# Fitting a nanobody to the strands of a zinc-ribbon protein

A tryptophan sat among the beta strands of the target, a zinc-ribbon domain-containing protein from Actinomycetes. It shared the site with other hydrophobic side chains, several arginines and some acidic loop residues.

Target sequence: MTTTIRIPQAIAAPVELSSHTTSEGTVVWLRCGCGRLRMVFTPDSPADRPTTAGGRTRGCPYCG

Starting nanobody: EVQLVESGGGLVQPGRSLTLSCAASGFTVSNGFLGWYRQAPGKQRELVAAIHKSHTDYADSVKGRFTISRDNAKNSIYLQMNSLRPEDTALYYCAAFLIRRRRMYPYWGQGTQVTVSS

This is the structural model for those sequences.
Amino acid sequence: MTTTIRIPQAIAAPVELSSHTTSEGTVVWLRCGCGRLRMVFTPDSPADRPTTAGGRTRGCPYCG
Amino acid sequence: EVQLVESGGGLVQPGRSLTLSCAASGFTVSNGFLGWYRQAPGKQRELVAAIHKSHTDYADSVKGRFTISRDNAKNSIYLQMNSLRPEDTALYYCAAFLIRRRRMYPYWGQGTQVTVSS
């Protein structure tokens, strides 16, 4: 919750712009509700963790 | 071998414009997350602009003044910087985030200096 003494705007969940499969995992491109463009790579192997690139907004519940 | 080579920096007066160029080799710019970052002395490196297909993102401080673009035929990205301010003074880096061996790795150029002062 980002509520203050002003009425805050709700931050929408990220929207998928595109995705594609590589030989090593899946790339998803997102528009965060705060406006940031982000890339998420999820490896095919369950032993490997997803990684991301792109901007972040301090205080955003989805990318912050 | 992945390489990113920036050019176009310089010393300019406030209010003027510069265009930065980044020539990429060893990968195709149409397929990556590409962007411009900058680092001023004593500050952390920050994202300035990013591009994927027709989608762009800009740091709030540069919105409306800077424009990122991509030329797939030249395997290059660009940063048009208008209405430059002293606080834009920084070393500007081209960056690509590429998938290698089940991981995403950042690749950086050596940087091009932009100095905005009277």
């Amino acid at each position: 919750m980002t509520t203050t003494i002003r009425i805050p705007q709700a931050i929408a969940a990220p929207v998928e712009l595109s995705s594609h499969t590589t030989s090593e995992g899946t790339v998803v491109w997102l528009r965060c509700g705060c406006g940031r463009l982000r890339m998420v790579f999820t490896p095919d192997s369950p032993a490997d963790r997803p990684t991301t690139a792109g901007g972040r907004t301090r205080g955003c519940p989805y990318c912050g | 071998e992945v390489q990113l080579v920036e050019s176009g920096g310089g010393l300019v007066q406030p209010g003027r414009s510069l265009t930065l160029s980044c020539a990429a080799s060893g990968f195709t710019v149409s397929n990556g997350f590409l962007g411009w970052y900058r680092q001023a002395p004593g500050k952390q490196r920050e994202l300035v602009a990013a591009i994927h297909k027709s989608h762009t993102d800009y740091a709030d401080s540069v919105k409306g003044r800077f424009t990122i673009s991509r030329d797939n035929a030249k395997n290059s990205i660009y940063l048009q910087m208008n209405s430059l301010r002293p606080e834009d003074t920084a070393l500007y880096y081209c960056a690509a985030f590429l998938i290698r061996r089940r991981r995403m790795y950042p690749y950086w150029g050596q940087g091009t200096q932009v100095t905005v002062s009277s």

All structures and outcomes here were predicted by a model, and none was measured. Residues are numbered sequentially along each chain, without an antibody numbering scheme. Each candidate was made from, and compared with, the best design so far, called the baseline.

## The hydrophobic strands and their edges

The first candidate combined F33->G, D57->E and R102->G, and ranked far worse. In the binder's CDR1 loop, F33 had covered target W29, L37 and M39. D57 in CDR2 and R102 in CDR3 had formed salt bridges with target R36 and D48, respectively. The glycines removed whole side chains and glutamate lengthened the acid, but no reliable pose emerged, and no single edit could be blamed.

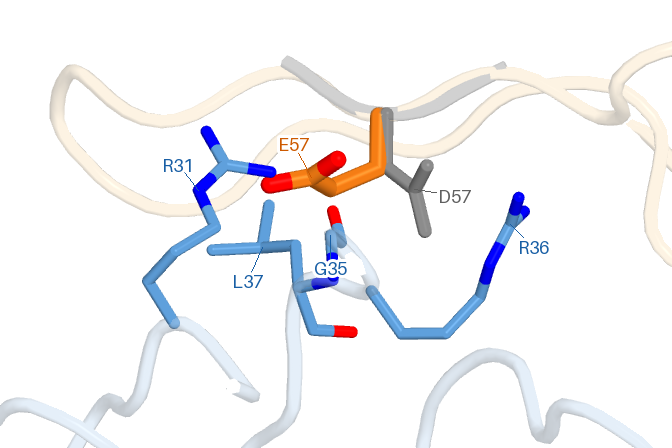
D57->E overlaid on the baseline pose near target R36 and L37, with the old side chain gray, the new one orange and target residues blue. These views use one predicted model apiece and draw its polar contacts as dashes; some don't hold up in repeat predictions, and the text doesn't count them.

I99->N, in CDR3, was predicted to be severely damaging. Isoleucine had rested against target V27, M39 and F41, whereas the edited binder could not be placed with confidence. An amide probably gained too little from this oily patch to repay the cost of shedding water.

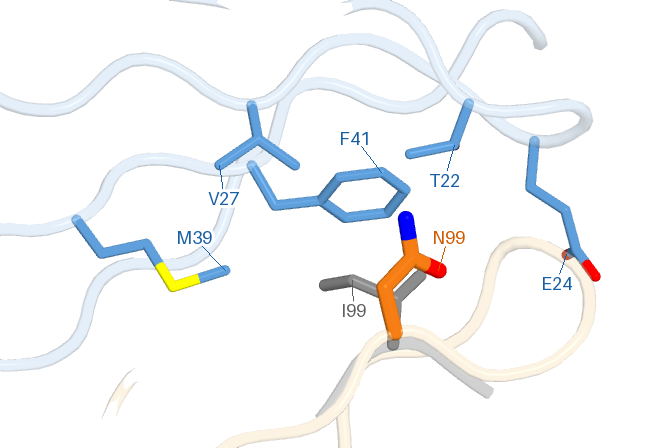
I99->N overlaid on the baseline pose, beside target V27, M39 and F41.

With H52->I and I99->L, predicted binding was greatly reduced. H52 in CDR2 had touched target W29 and donated or accepted a hydrogen bond with S18, which isoleucine's side chain cannot do. Leucine kept position 99 hydrophobic but moved its branch point. The pose was uncertain, and the two effects could not be separated.

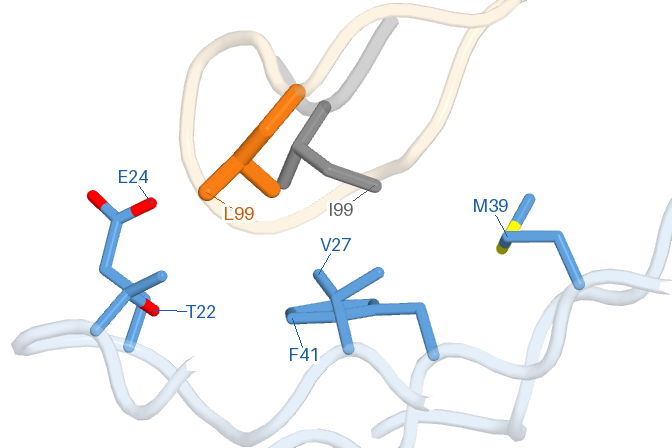
I99->L with target V27, M39 and F41.

Pairing F33->I with R101->N ranked far worse. The first edit replaced the flat ring over the target strands with a smaller, branched group. The second changed a CDR3 residue that had made a backbone hydrogen bond to target E24. There was no dependable structure to show what either replacement did.

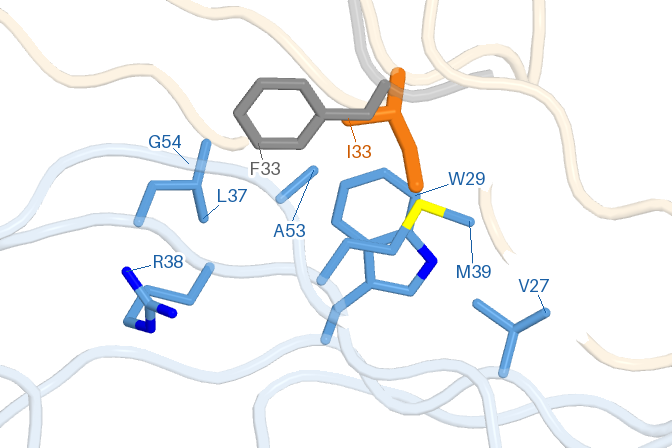
F33->I overlaid on the baseline pose, among target W29, L37, R38 and M39.

The candidate carrying F33->Y, A59->D and R102->G ranked better and became the baseline. Y33 kept the phenylalanine's packing and added a hydrogen bond to the backbone of target L37. G102 kept the backbone bond to target E24 but gave up the D48 salt bridge, while position 59 still only grazed target R36. That arginine lost both its salt bridge with binder D60 and its closeness to the like-charged K63. Tyrosine's new bond was a plausible source of the gain, though it was not tested alone.

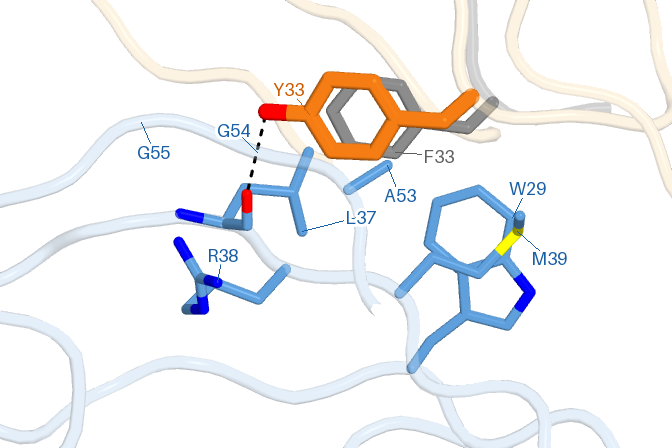
F33->Y among target W29, L37, R38, M39 and A53.

D57->A together with G102->D sharply reduced predicted binding and left no trustworthy pose. Alanine lacked the carboxylate with which D57 had engaged both target R36 and the L37 backbone. Aspartate at 102 meanwhile put an acid where glycine had bonded to the target's acidic E24. Either change could have mattered.

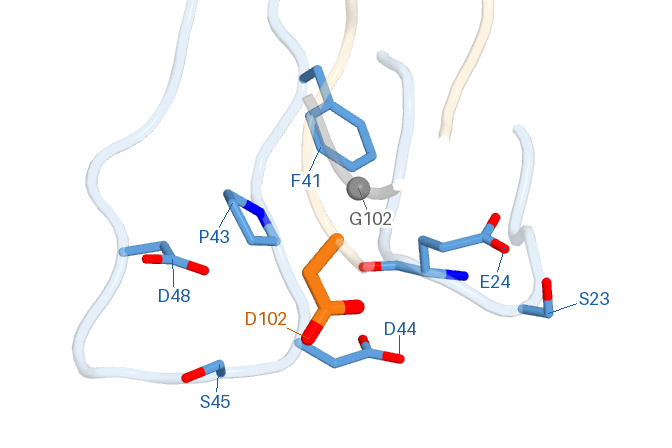
G102->D near target S23, E24 and D48.

## Around the target's tryptophan

H52->F was predicted to be advantageous and was carried forward. In the baseline, histidine had touched target W29 but no longer hydrogen-bonded to S18. Phenylalanine packed against both, suggesting that a larger, less polar ring fitted this spot. Elsewhere, binder L47, F97 and I99 gained contacts with target G54, M39 and H20, respectively. Y33 lost target A53 and G54, and binder Y58 lost its backbone bond to R36.

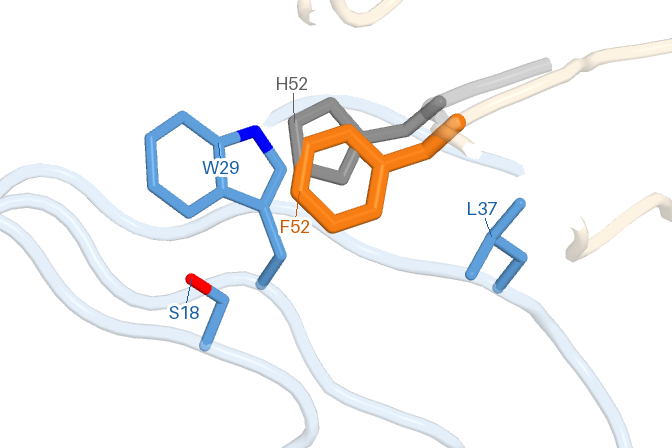
H52->F beside target S18, W29 and L37.

Y33->L ranked far worse. Leucine still reached target L37 and M39 and picked up A53, but lost W29, R38 and the hydrogen bond to the L37 backbone. Hydrophobicity alone was apparently no substitute for a broad ring with a polar tip.

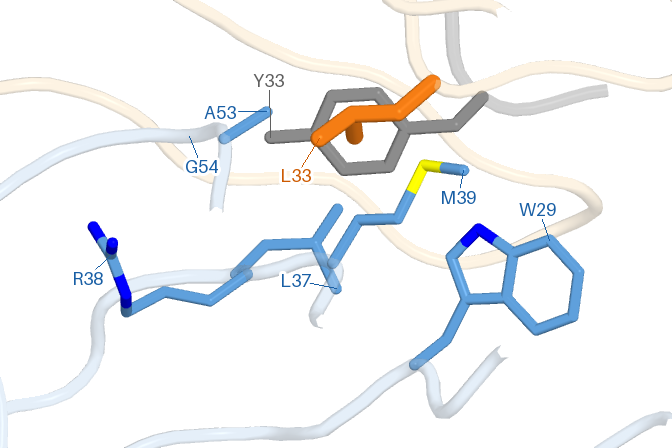
Y33->L among target W29, L37, R38 and M39.

Predicted binding fell steeply with K53->S, in CDR2. The lysine had only brushed target S18, yet the serine version had no convincing pose. So slight a contact did not explain the result.

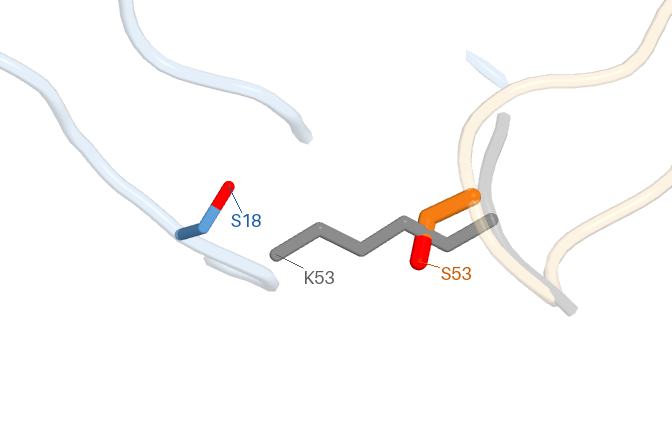
K53->S near target S18.

## The R36 edge and the CDR3 patch

D57->W and I99->Y were together predicted to be highly damaging. D57 had paired with target R36, and I99 in this baseline lay against target H20 and T22. Both replacements were bulkier, and tryptophan also removed the negative charge. Crowding or the missing salt bridge might have been responsible, but the complex was too uncertain to tell.

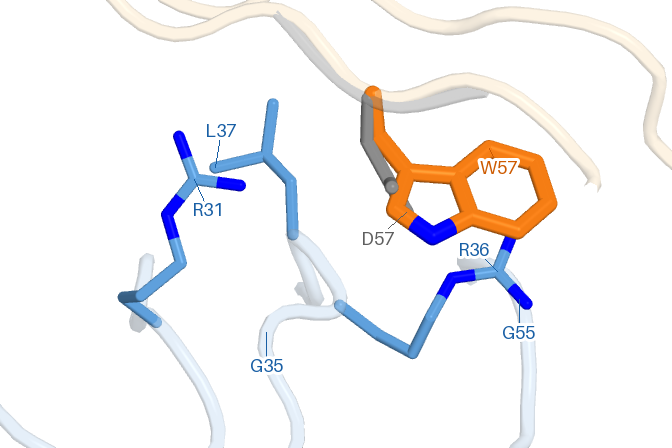
D57->W overlaid on the baseline pose, near target R31, R36 and L37.

With D59->A and P106->S, predicted binding improved, and both edits entered the baseline. Position 59, now back to its original alanine, hardly met target R36 in either form, and position 106 in CDR3 made no lasting target contact before or after. However, binder D60 regained its salt bridge with R36, Y58 its backbone bond to R36, and Y33 its packing against target A53, while F97 and I99 shed some contacts. The benefit may have been indirect, through removing an acid next to D60 or freeing the loop from proline's constraint.

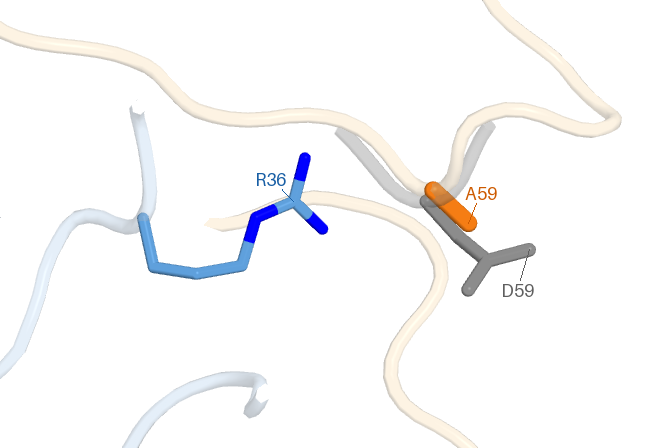
D59->A near target R36.

M104->L, in CDR3, ranked far worse. Methionine had stretched across target M39, F41, T51, T52 and A53, and leucine fell short of T52 and A53. Neighbouring binder R103 also left target F41 and swapped its salt bridge from D48 to E24. A long, flexible side chain probably followed this surface better than a forked one.

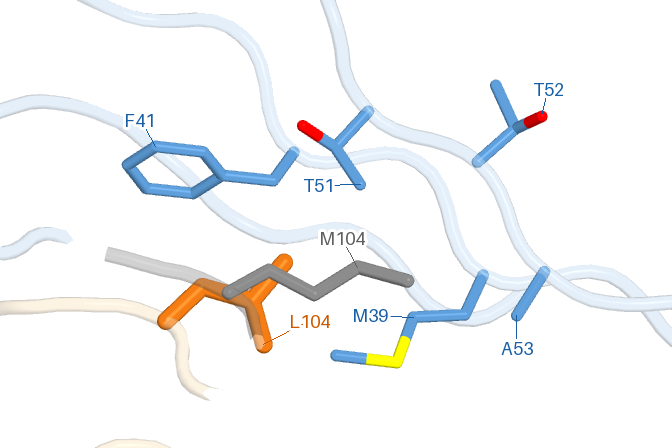
M104->L against target M39, F41, T51, T52 and A53.

## The CDR2 face and the target's E24 loop

Combining Y33->F, F52->H and G102->R greatly reduced predicted binding. These edits restored the starting sequence except for S106. F33 kept its packing but lacked the bond to target L37, and H52 kept W29 but lost S18. R102 traded glycine's backbone bond, by then to target T22, for a salt bridge with E24, while binder R103 lost its hold on E24, F41 and D48. The new charge pair evidently did not offset the combined losses.

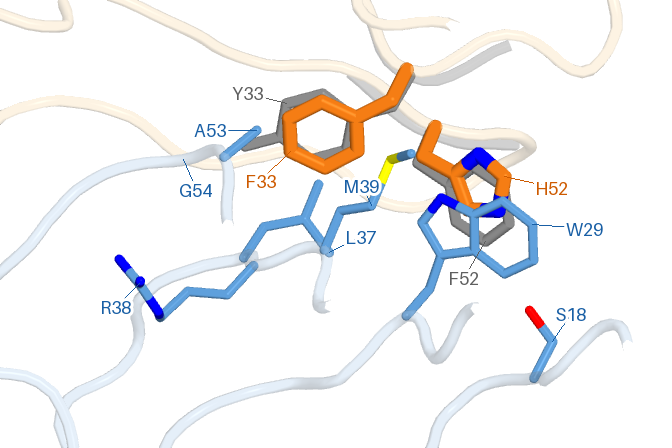
Y33->F and F52->H with target S18, W29, L37 and M39.

H55->L was predicted to be very damaging. This CDR2 histidine had nestled against target L17 and L37, and no reliable pose was found without it. Although leucine would seem a natural partner for other leucines, histidine's flat shape or polarity may have mattered to the contact or to the loop itself.

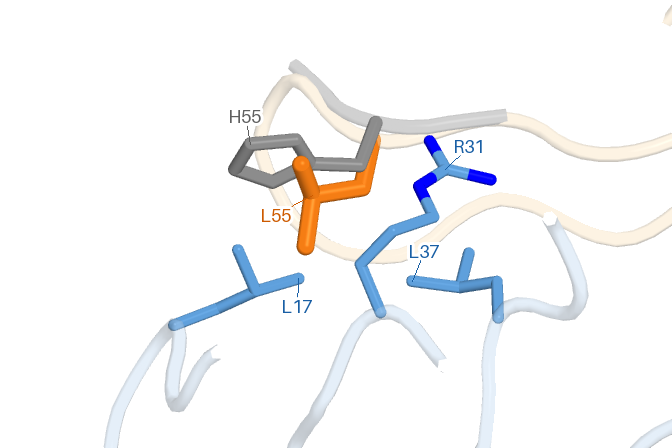
H55->L overlaid on the baseline pose, beside target L17, R31 and L37.

The candidate with F52->L and G102->K ranked far worse. Leucine kept target W29 but no longer reached S18. Lysine lost the backbone bond to target T22 without finding a steady partner, and binder R103 stopped packing against E24 and F41. The cost could have arisen in either loop.

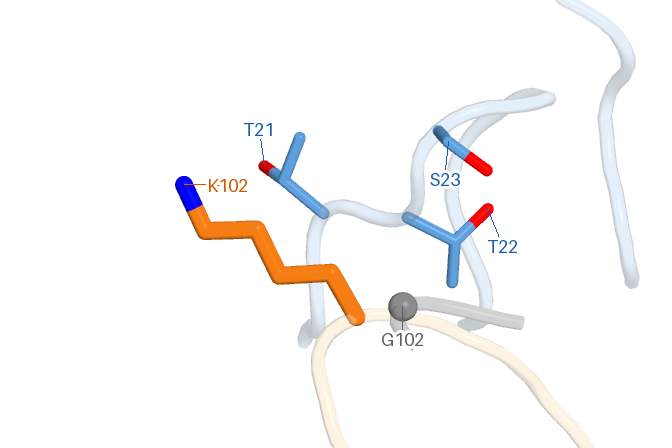
G102->K near target T21, T22 and S23, with the baseline binder overlaid on the new pose.

After K53->E, predicted binding was much reduced. The faint contact with target S18 vanished, binder F52 also lost S18, and Y33 lost W29. Since serine had fared badly too, lysine may have helped position the surrounding residues, though its own contacts did not show how.

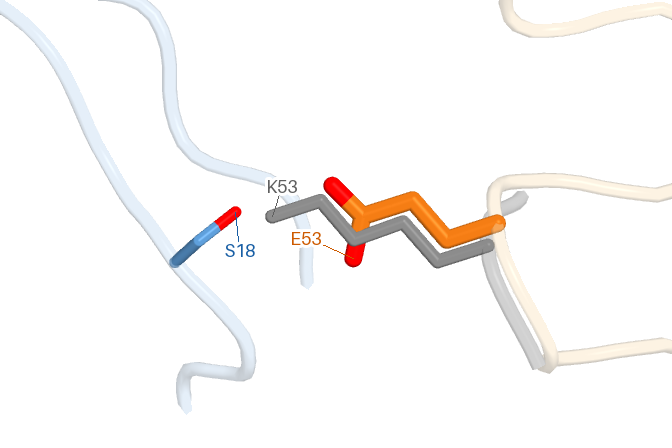
K53->E near target S18.

F52->I with G102->D ranked far worse. Isoleucine touched target W29 and L37 but not S18. Aspartate replaced the backbone bond to target T22 with packing against T22 and S23 and hydrogen bonds to S23. Meanwhile, binder Y33 and I99 both lost target M39, and R103 lost F41. Extra polar bonds at the loop apparently did not compensate for altered packing on the strands.

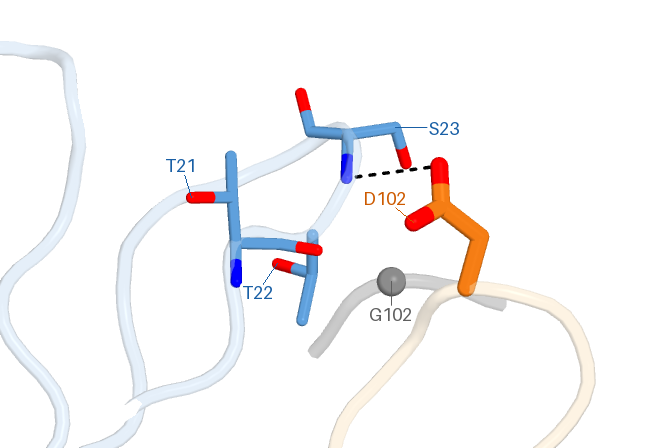
G102->D near target T21, T22 and S23, with the baseline binder overlaid on the new pose.

## The whole interface

The best design carried F33->Y, H52->F, R102->G and P106->S. It ranked far better than the start, and its interface was predicted with confidence.

Final sequence: EVQLVESGGGLVQPGRSLTLSCAASGFTVSNGYLGWYRQAPGKQRELVAAIFKSHTDYADSVKGRFTISRDNAKNSIYLQMNSLRPEDTALYYCAAFLIRRGRMYSYWGQGTQVTVSS

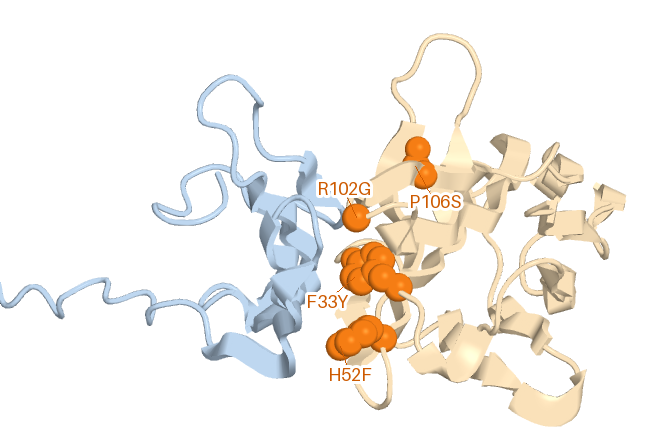
The final complex, with the target pale blue, the binder pale orange and side chains that differ from the start as orange spheres.

The predictions favored aromatic rings around target W29: tyrosine at binder position 33, which also bonded to the L37 backbone, and phenylalanine at 52, which also reached S18. Over the patch around target M39, they favored hydrophobic isoleucine at 99 and long, flexible methionine at 104. In CDR2 they preferred keeping H55 and, for less evident reasons, K53.

Other preferences rested on combined edits and were less certain: aspartate at 57 facing target R36, glycine at 102 beside the target loop, and serine at 106. The predictions argued against leucine at 33, 55 or 104, asparagine at 99, and serine or glutamate at 53. Even on hydrophobic parts of this target, side-chain shape appeared to matter alongside oiliness.